The binder covers a mostly helical surface on a bacterial helix-turn-helix conjugative transposon-like domain-containing protein. Aromatic and aliphatic side chains lie there among lysines and glutamates, with loop and strand residues completing the site.

Target sequence: MAKDYGYPAYEKIVNASNGNEQAIKEILRFYDGYISKLCLRPFYHENGKVSMRIDEELKGEVQTELMKAMLKFEPKVK

The binder is a 119-residue nanobody, with three binding loops (CDR1 to CDR3) on a supporting framework.

Starting sequence: QVQLQESGGGLVQAGGSLRLSCAASGSISSFDAVGWYRQAPGKEREFVAAILKFGLTLARDSVKGRFTISRDNAKNTVYLQMNSLKPEDTAVYYCAADRRDEYDDYLYWGQGTQVTVSS

Here is the predicted structure of the unmutated complex.
Amino acid sequence: MAKDYGYPAYEKIVNASNGNEQAIKEILRFYDGYISKLCLRPFYHENGKVSMRIDEELKGEVQTELMKAMLKFEPKVK
Amino acid sequence: QVQLQESGGGLVQAGGSLRLSCAASGSISSFDAVGWYRQAPGKEREFVAAILKFGLTLARDSVKGRFTISRDNAKNTVYLQMNSLKPEDTAVYYCAADRRDEYDDYLYWGQGTQVTVSS
């Protein structure tokens, strides 16, 4: 297949669930593009152009939720 | 070309439950994330919940513990189970999916399904 985006391997998620900071950072980086798109809002310019801008408050909230989900991940349960 | 179709909306009393479905015409498992958004009258569309790889899920604080997102790859469908519904959950609910081709700047959207919670 064309790409496998370097998705987080199962073991990386396990490391993140144990508090491994590097693993947490890598998973956040993997999803940064998606989280940014979740947080896009239209911005209407005076010249009639429309651009998309990131709602940074929402992005921080979603990033916090992803970190919480990683720390709550239970490898042997699922 | 992926088409998403939401269903399962309707009128329900406060405290009740609904399950929304998002069916895809293409393979839903090919997406890196599938999420639900909602828009109430006079408000901007807001993120509600999403399901990621390995079953990681995200949810806004306002729906945490009440809404559960899940995916059934065999049925090519993502579900949003909404429990303990409140009047403030009234909105049009949209399904959106993301496929990362490296720099993904486009979400695939459904048409929406109305959820109305009366008190």
């Amino acid at each position: 297949m064309a790409k496998d985006y370097g998705y987080p391997a199962y073991e990386k998620i396990v490391n993140a669930s144990n508090g491994n900071e590097q693993a947490i950072k890598e998973i956040l980086r993997f999803y940064d593009g998606y989280i940014s798109k979740l947080c896009l809002r239209p911005f209407y310019h005076e010249n009639g152009k429309v651009s998309m801008r990131i709602d940074e408050e929402l992005k921080g909230e979603v990033q916090t939720e992803l970190m919480k989900a990683m720390l709550k991940f239970e490898p042997k349960v699922k | 070309q992926v088409q998403l179709q939401e269903s399962g909306g309707g009128l329900v009393q406060a405290g009740g439950s609904l399950r929304l479905s998002c069916a895809a015409s293409g393979s839903i498992s090919s997406f890196d994330a599938v999420g639900w958004y909602r828009q109430a009258p006079g408000k901007e569309r807001e993120f509600v919940a999403a399901i990621l790889k390995f079953g990681l899920t995200l949810a806004r604080d306002s729906v945490k513990g009440r809404f559960t997102i899940s995916r059934d790859n065999a049925k090519n469908t993502v579900y949003l189970q909404m429990n303990s519904l409140k009047p403030e959950d009234t909105a049009v609910y949209y399904c959106a999916a993301d496929r990362r081709d490296e720099y993904d700047d486009y979400l695939y959207w459904g048409q929406g399904t109305q959820v109305t919670v009366s008190s």

All structures and binding effects here are model predictions, so experiments might show something different. Residues are numbered sequentially along each chain, not by an antibody scheme. Each mutant is built from and compared with the current lead, initially the starting design.

How does F31L/D32N affect recognition of the target? Predicted recognition improves, and this mutant becomes the current lead. In CDR1, Asp32 only grazes target Tyr31, whereas Asn32 makes a backbone hydrogen bond to it and rests against target Phe30. Binder Leu107 also gains contact with target Tyr34. Neither residue at binder position 31 touches the target steadily. A neutral amide may suit the aromatic patch better than a charge, but the two replacements are not tested separately.

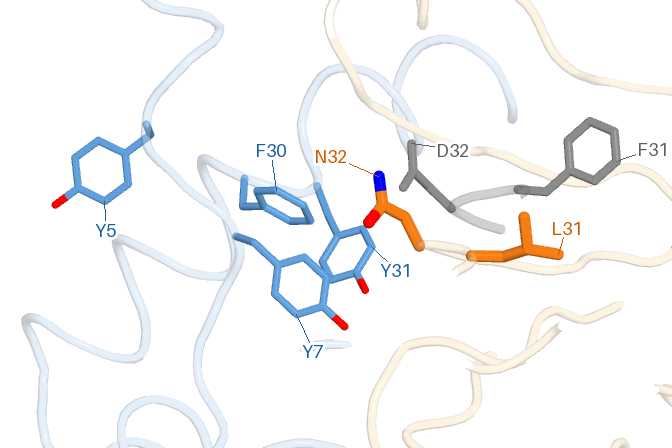
F31L/D32N beside target Phe30 and Tyr31, with old side chains gray, new ones orange and target residues blue. Only one of the repeated predictions is pictured each time, with dashes for its possible hydrogen bonds; the description keeps to bonds found in a majority of the models.

What does D98V do to the strength of the complex? It is predicted to weaken it greatly. In CDR3, Asp98 lies against target Tyr34 and forms a salt bridge with target Lys37. Valine cannot pair with that charge, which may be why the mutant has no reliable placement on the target.

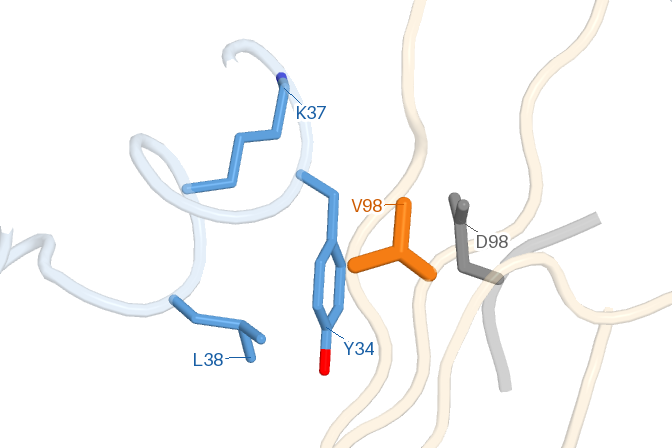
D98V beside target Tyr34, Lys37 and Leu38.

What is K53P/R100M likely to do to binding? It is expected to diminish it sharply. In the current lead, CDR2 Lys53 touches target Tyr7 and makes a backbone hydrogen bond to target Tyr31, while CDR3 Arg100 just brushes target Phe30. The mutant's binding mode is uncertain. Proline restricts the backbone and could distort CDR2, though methionine may share the blame.

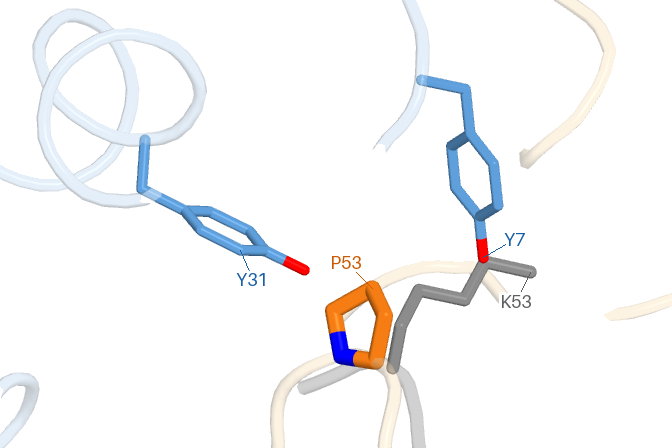
K53P laid onto the earlier design's pose, near target Tyr7 and Tyr31.

How well does the binder recognise the target with L58W? Predicted recognition suffers badly. Binder Leu58, in CDR2, sits against target Glu65 and Leu66. No convincing complex emerges with tryptophan, whose double ring may be too large for this spot on the helix.

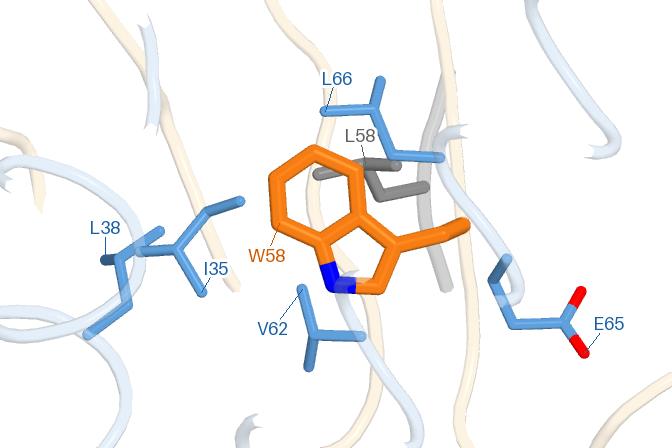
L58W beside target Val62, Glu65 and Leu66.

What does L107D do to the strength of the complex? It strengthens the modelled complex and is carried forward. CDR3 Leu107 leans on target Tyr34, whereas Asp107 meets target Lys37 in a salt bridge. That lysine now has a second acidic partner alongside binder Asp98, a plausible source of the gain. Elsewhere, binder Asn32 adds contacts with target Tyr7 and Tyr31, and binder Phe54 leaves target Phe73.

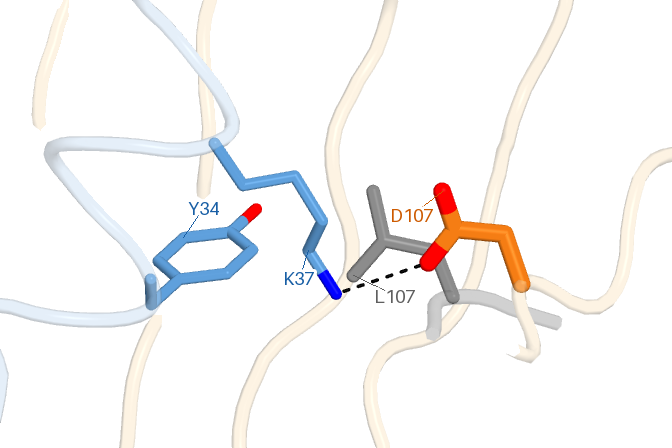
L107D beside target Tyr34 and Lys37.

What is L56V likely to do to binding? It is predicted to diminish it. CDR2 Leu56 reaches target Ala69, Met70 and Phe73. The shorter valine misses Met70, and binder Phe54 loses target Tyr10. Reach seems to matter in this hydrophobic patch.

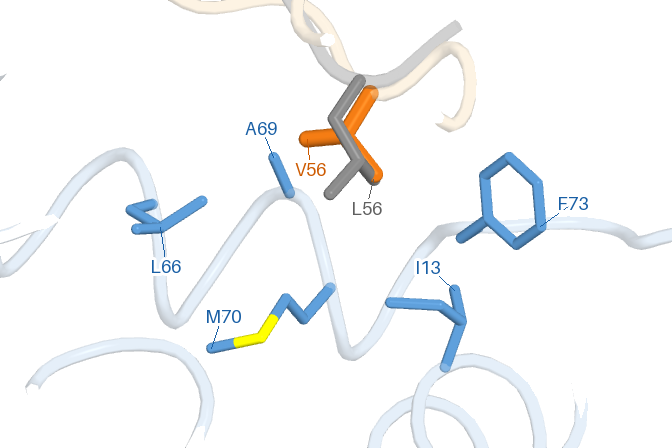
L56V beside target Ala69, Met70 and Phe73.

What is the effect of F54I on recognition? Computed recognition improves, making this the current lead. CDR2 Phe54 touches target Tyr10 and Ile13, while Ile54 settles among target Pro8, Ile13 and Tyr31. Hydrogen bonds appear from binder Asn32 to target Tyr7 and from binder Arg100 to the backbone of target Phe30, and binder Leu56 gains target Leu66. In exchange, target Tyr31 loses its packing with binder Asn32 and its hydrogen bond with binder Lys53. The smaller, branched side chain may let the loops seat better.

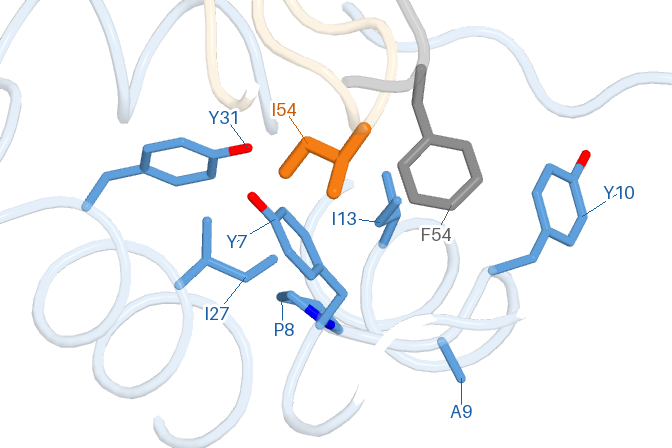
F54I beside target Pro8, Tyr10, Ile13 and Tyr31.

What does K53W do to the strength of the complex? It weakens it in the prediction. Like lysine, Trp53 touches target Tyr7, and it regains the backbone hydrogen bond to target Tyr31. Binder Ser30 gains a backbone bond to that same Tyr7, while binder Asn32 switches its hydrogen bonding from target Tyr7 to Tyr31. However, binder Ile54 loses target Tyr31, and binder Arg100 loses its bond to target Phe30. The rearrangement apparently costs more than it returns.

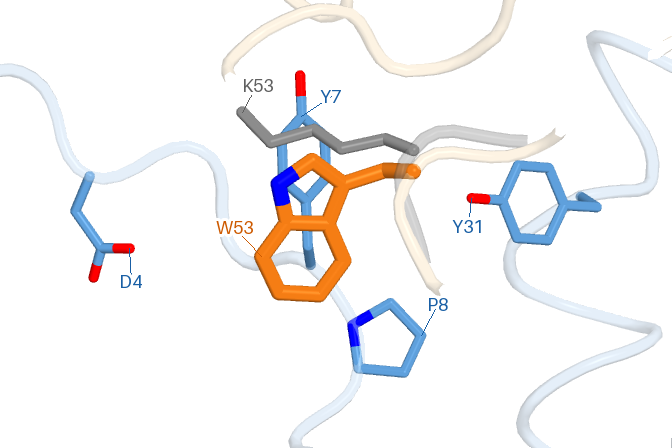
K53W beside target Tyr7 and Tyr31.

What is L56W/D98V likely to do to binding? It is expected to diminish it. Trp56 gives up target Phe73 and extends to Ile13, Ile27 and Tyr31, while Val98 keeps target Tyr34 but lacks the salt bridge to Lys37. The binder shifts, gaining some contacts while its Tyr37 and Ala50 lose target Leu38 and Tyr34, respectively. The setback is milder than with D98V alone, but the lead has changed since, so tryptophan cannot be credited.

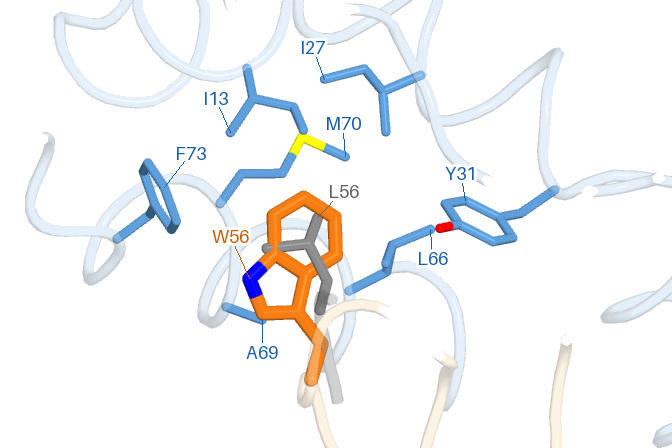
L56W among target Ile13, Ile27, Tyr31, Met70 and Phe73.

How does R100Y affect recognition? Predicted recognition suffers. Arg100 lies against target Tyr7 and Phe30 and hydrogen bonds to the latter's backbone. Tyrosine keeps only the Phe30 packing, and binder Asn32 loses its bond to target Tyr7. Arginine's flexible length and hydrogen-bonding tip probably serve better here than a ring.

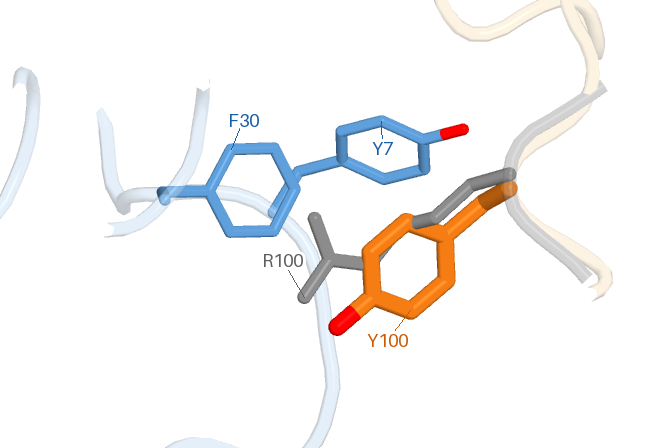
R100Y beside target Tyr7 and Phe30.

What does D98W do to the strength of the complex? It greatly weakens the modelled complex. Trp98 spreads over target Phe30, Tyr31 and Tyr34 but forfeits the salt bridge to Lys37. Among other changes, binder Ala50 and Ile54 lose target Tyr34 and Tyr31, respectively. Added aromatic contact seems a poor substitute for the charge pair.

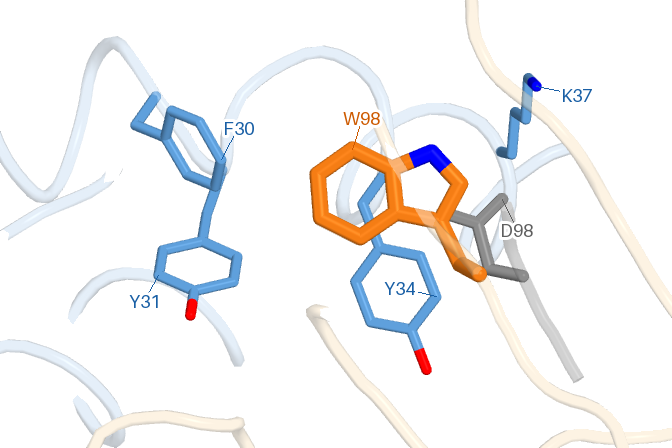
D98W beside target Phe30, Tyr31, Tyr34 and Lys37.

What is L52Y likely to do to binding? It is predicted to diminish it severely. CDR2 Leu52 nestles against target Tyr31 and Tyr34. The mutant cannot be placed with confidence, so crowding by the larger, more polar tyrosine is only a possible explanation.

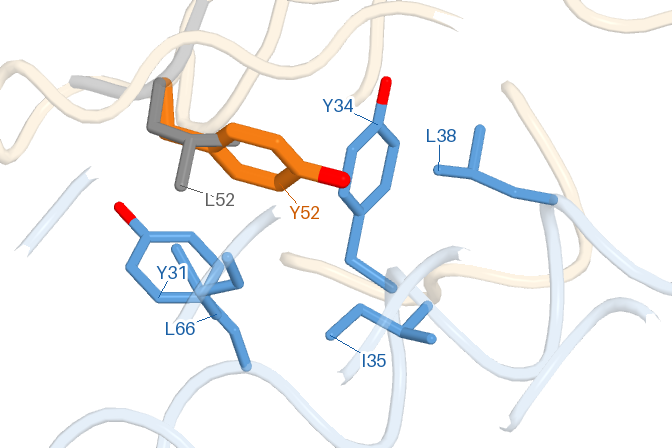
L52Y laid onto the earlier design's pose, near target Tyr31 and Tyr34.

How well does the binder recognise the target with I54T? Computed recognition suffers. Threonine touches the same target residues as isoleucine, namely Pro8, Ile13 and Tyr31, but the hydrogen bonds from binder Asn32 and Arg100 disappear. A smaller side chain bearing a hydroxyl may fill this largely nonpolar site less well.

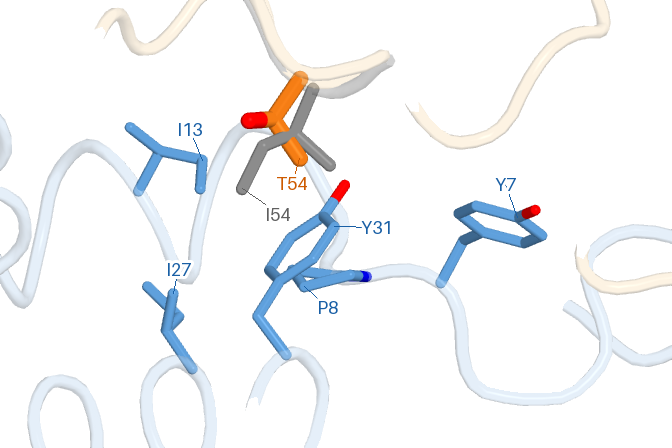
I54T beside target Pro8, Ile13 and Tyr31.

What does K53R/L56I do to the strength of the complex? It is predicted to weaken it. Arg53 preserves the contact with target Tyr7, but Ile56 misses target Phe73, and binder Asn32 loses its hydrogen bond. Altered branching at position 56 could be responsible, although neither replacement is isolated.

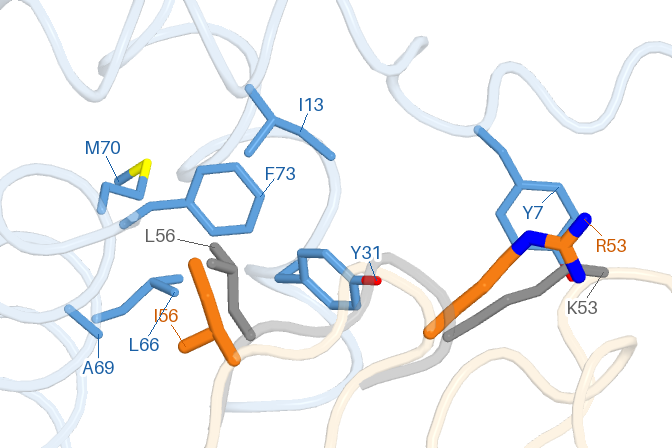
K53R/L56I beside target Tyr7, Leu66, Met70 and Phe73.

What is N32V/L52Y likely to do to binding? It is expected to diminish it sharply. Valine removes the amide of Asn32, the hydrogen-bond partner of target Tyr7, and tyrosine replaces the leucine against target Tyr31 and Tyr34. No dependable arrangement results. Since L52Y alone is also very damaging, this says little about Val32.

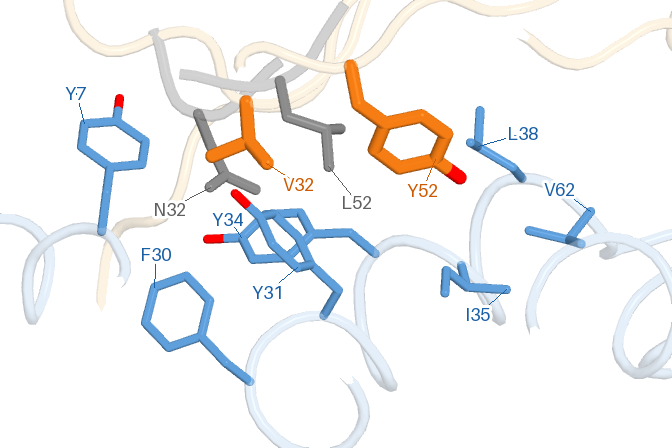
N32V/L52Y beside target Tyr7, Tyr31 and Tyr34.

What is the effect of L58Y/D107F on recognition? Predicted recognition suffers badly. Rings replace both the leucine against target Glu65 and Leu66 and the aspartate paired with target Lys37, and the binder's position becomes uncertain. Extra bulk, the lost charge or both could explain it.

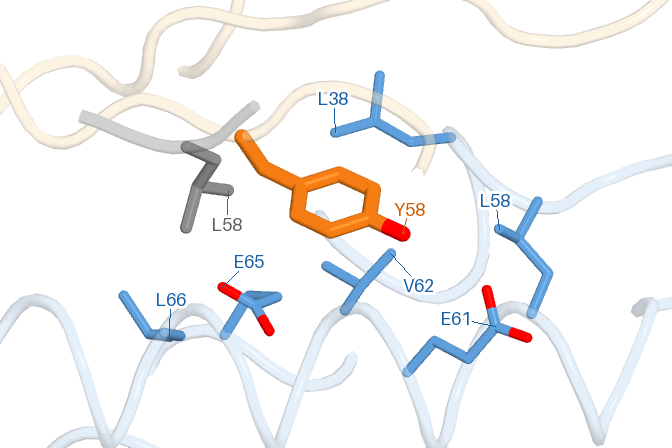
L58Y beside target Val62, Glu65 and Leu66.

What does L58N do to the strength of the complex? It is predicted to weaken it greatly. Asparagine is near leucine in size but polar, and gives no trustworthy fit to the target. Together with L58W, this suggests that the contact with target Glu65 and Leu66 needs both moderate size and nonpolar character.

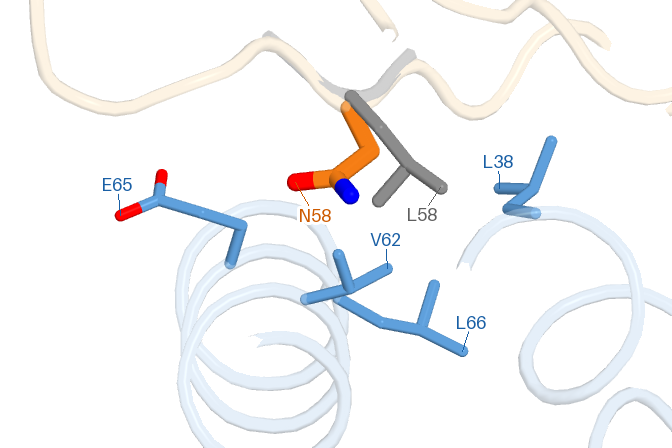
L58N laid onto the earlier design's pose, near target Glu65 and Leu66.

The best design overall carries F31L/D32N/F54I/L107D. It is predicted to bind far better than the starting design, with a confidently modelled interface.

Final sequence: QVQLQESGGGLVQAGGSLRLSCAASGSISSLNAVGWYRQAPGKEREFVAAILKIGLTLARDSVKGRFTISRDNAKNTVYLQMNSLKPEDTAVYYCAADRRDEYDDYDYWGQGTQVTVSS

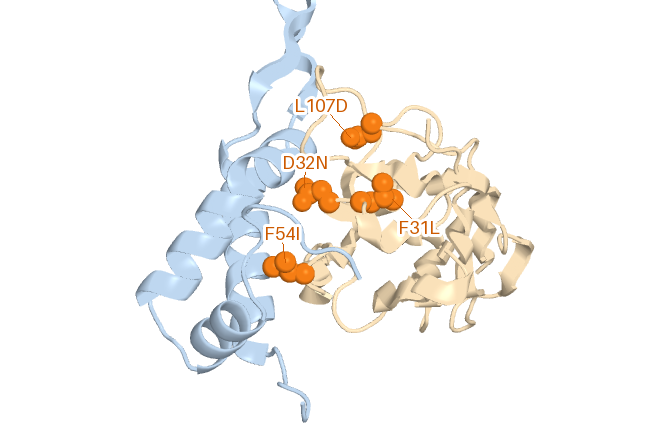
The whole final complex, with the target pale blue, the binder pale orange and side chains that differ from the start as orange spheres.

For this target, the predictions favor medium-sized aliphatic side chains in CDR2: Leu52 against target Tyr31 and Tyr34, Ile54 against target Pro8, Ile13 and Tyr31, Leu56 reaching target Met70 and Phe73, and Leu58 against target Glu65 and Leu66. In CDR3, they favor acids at 98 and 107 to pair with target Lys37. Binder Asn32 and Arg100 supply hydrogen bonds to target Tyr7 and Phe30, with binder Lys53 also resting on that tyrosine. The framework adds contacts that no mutant tests, with binder Tyr37 and Phe47 on target Leu38, and salt bridges from binder Glu44, Arg60 and Lys64 to target Arg41, Glu61 and Glu65.

The predictions argue against aromatic rings at binder positions 52, 53, 58, 98 and 100, polar side chains at 54 and 58, a shorter side chain at 56, and loss of the negative charge at 98.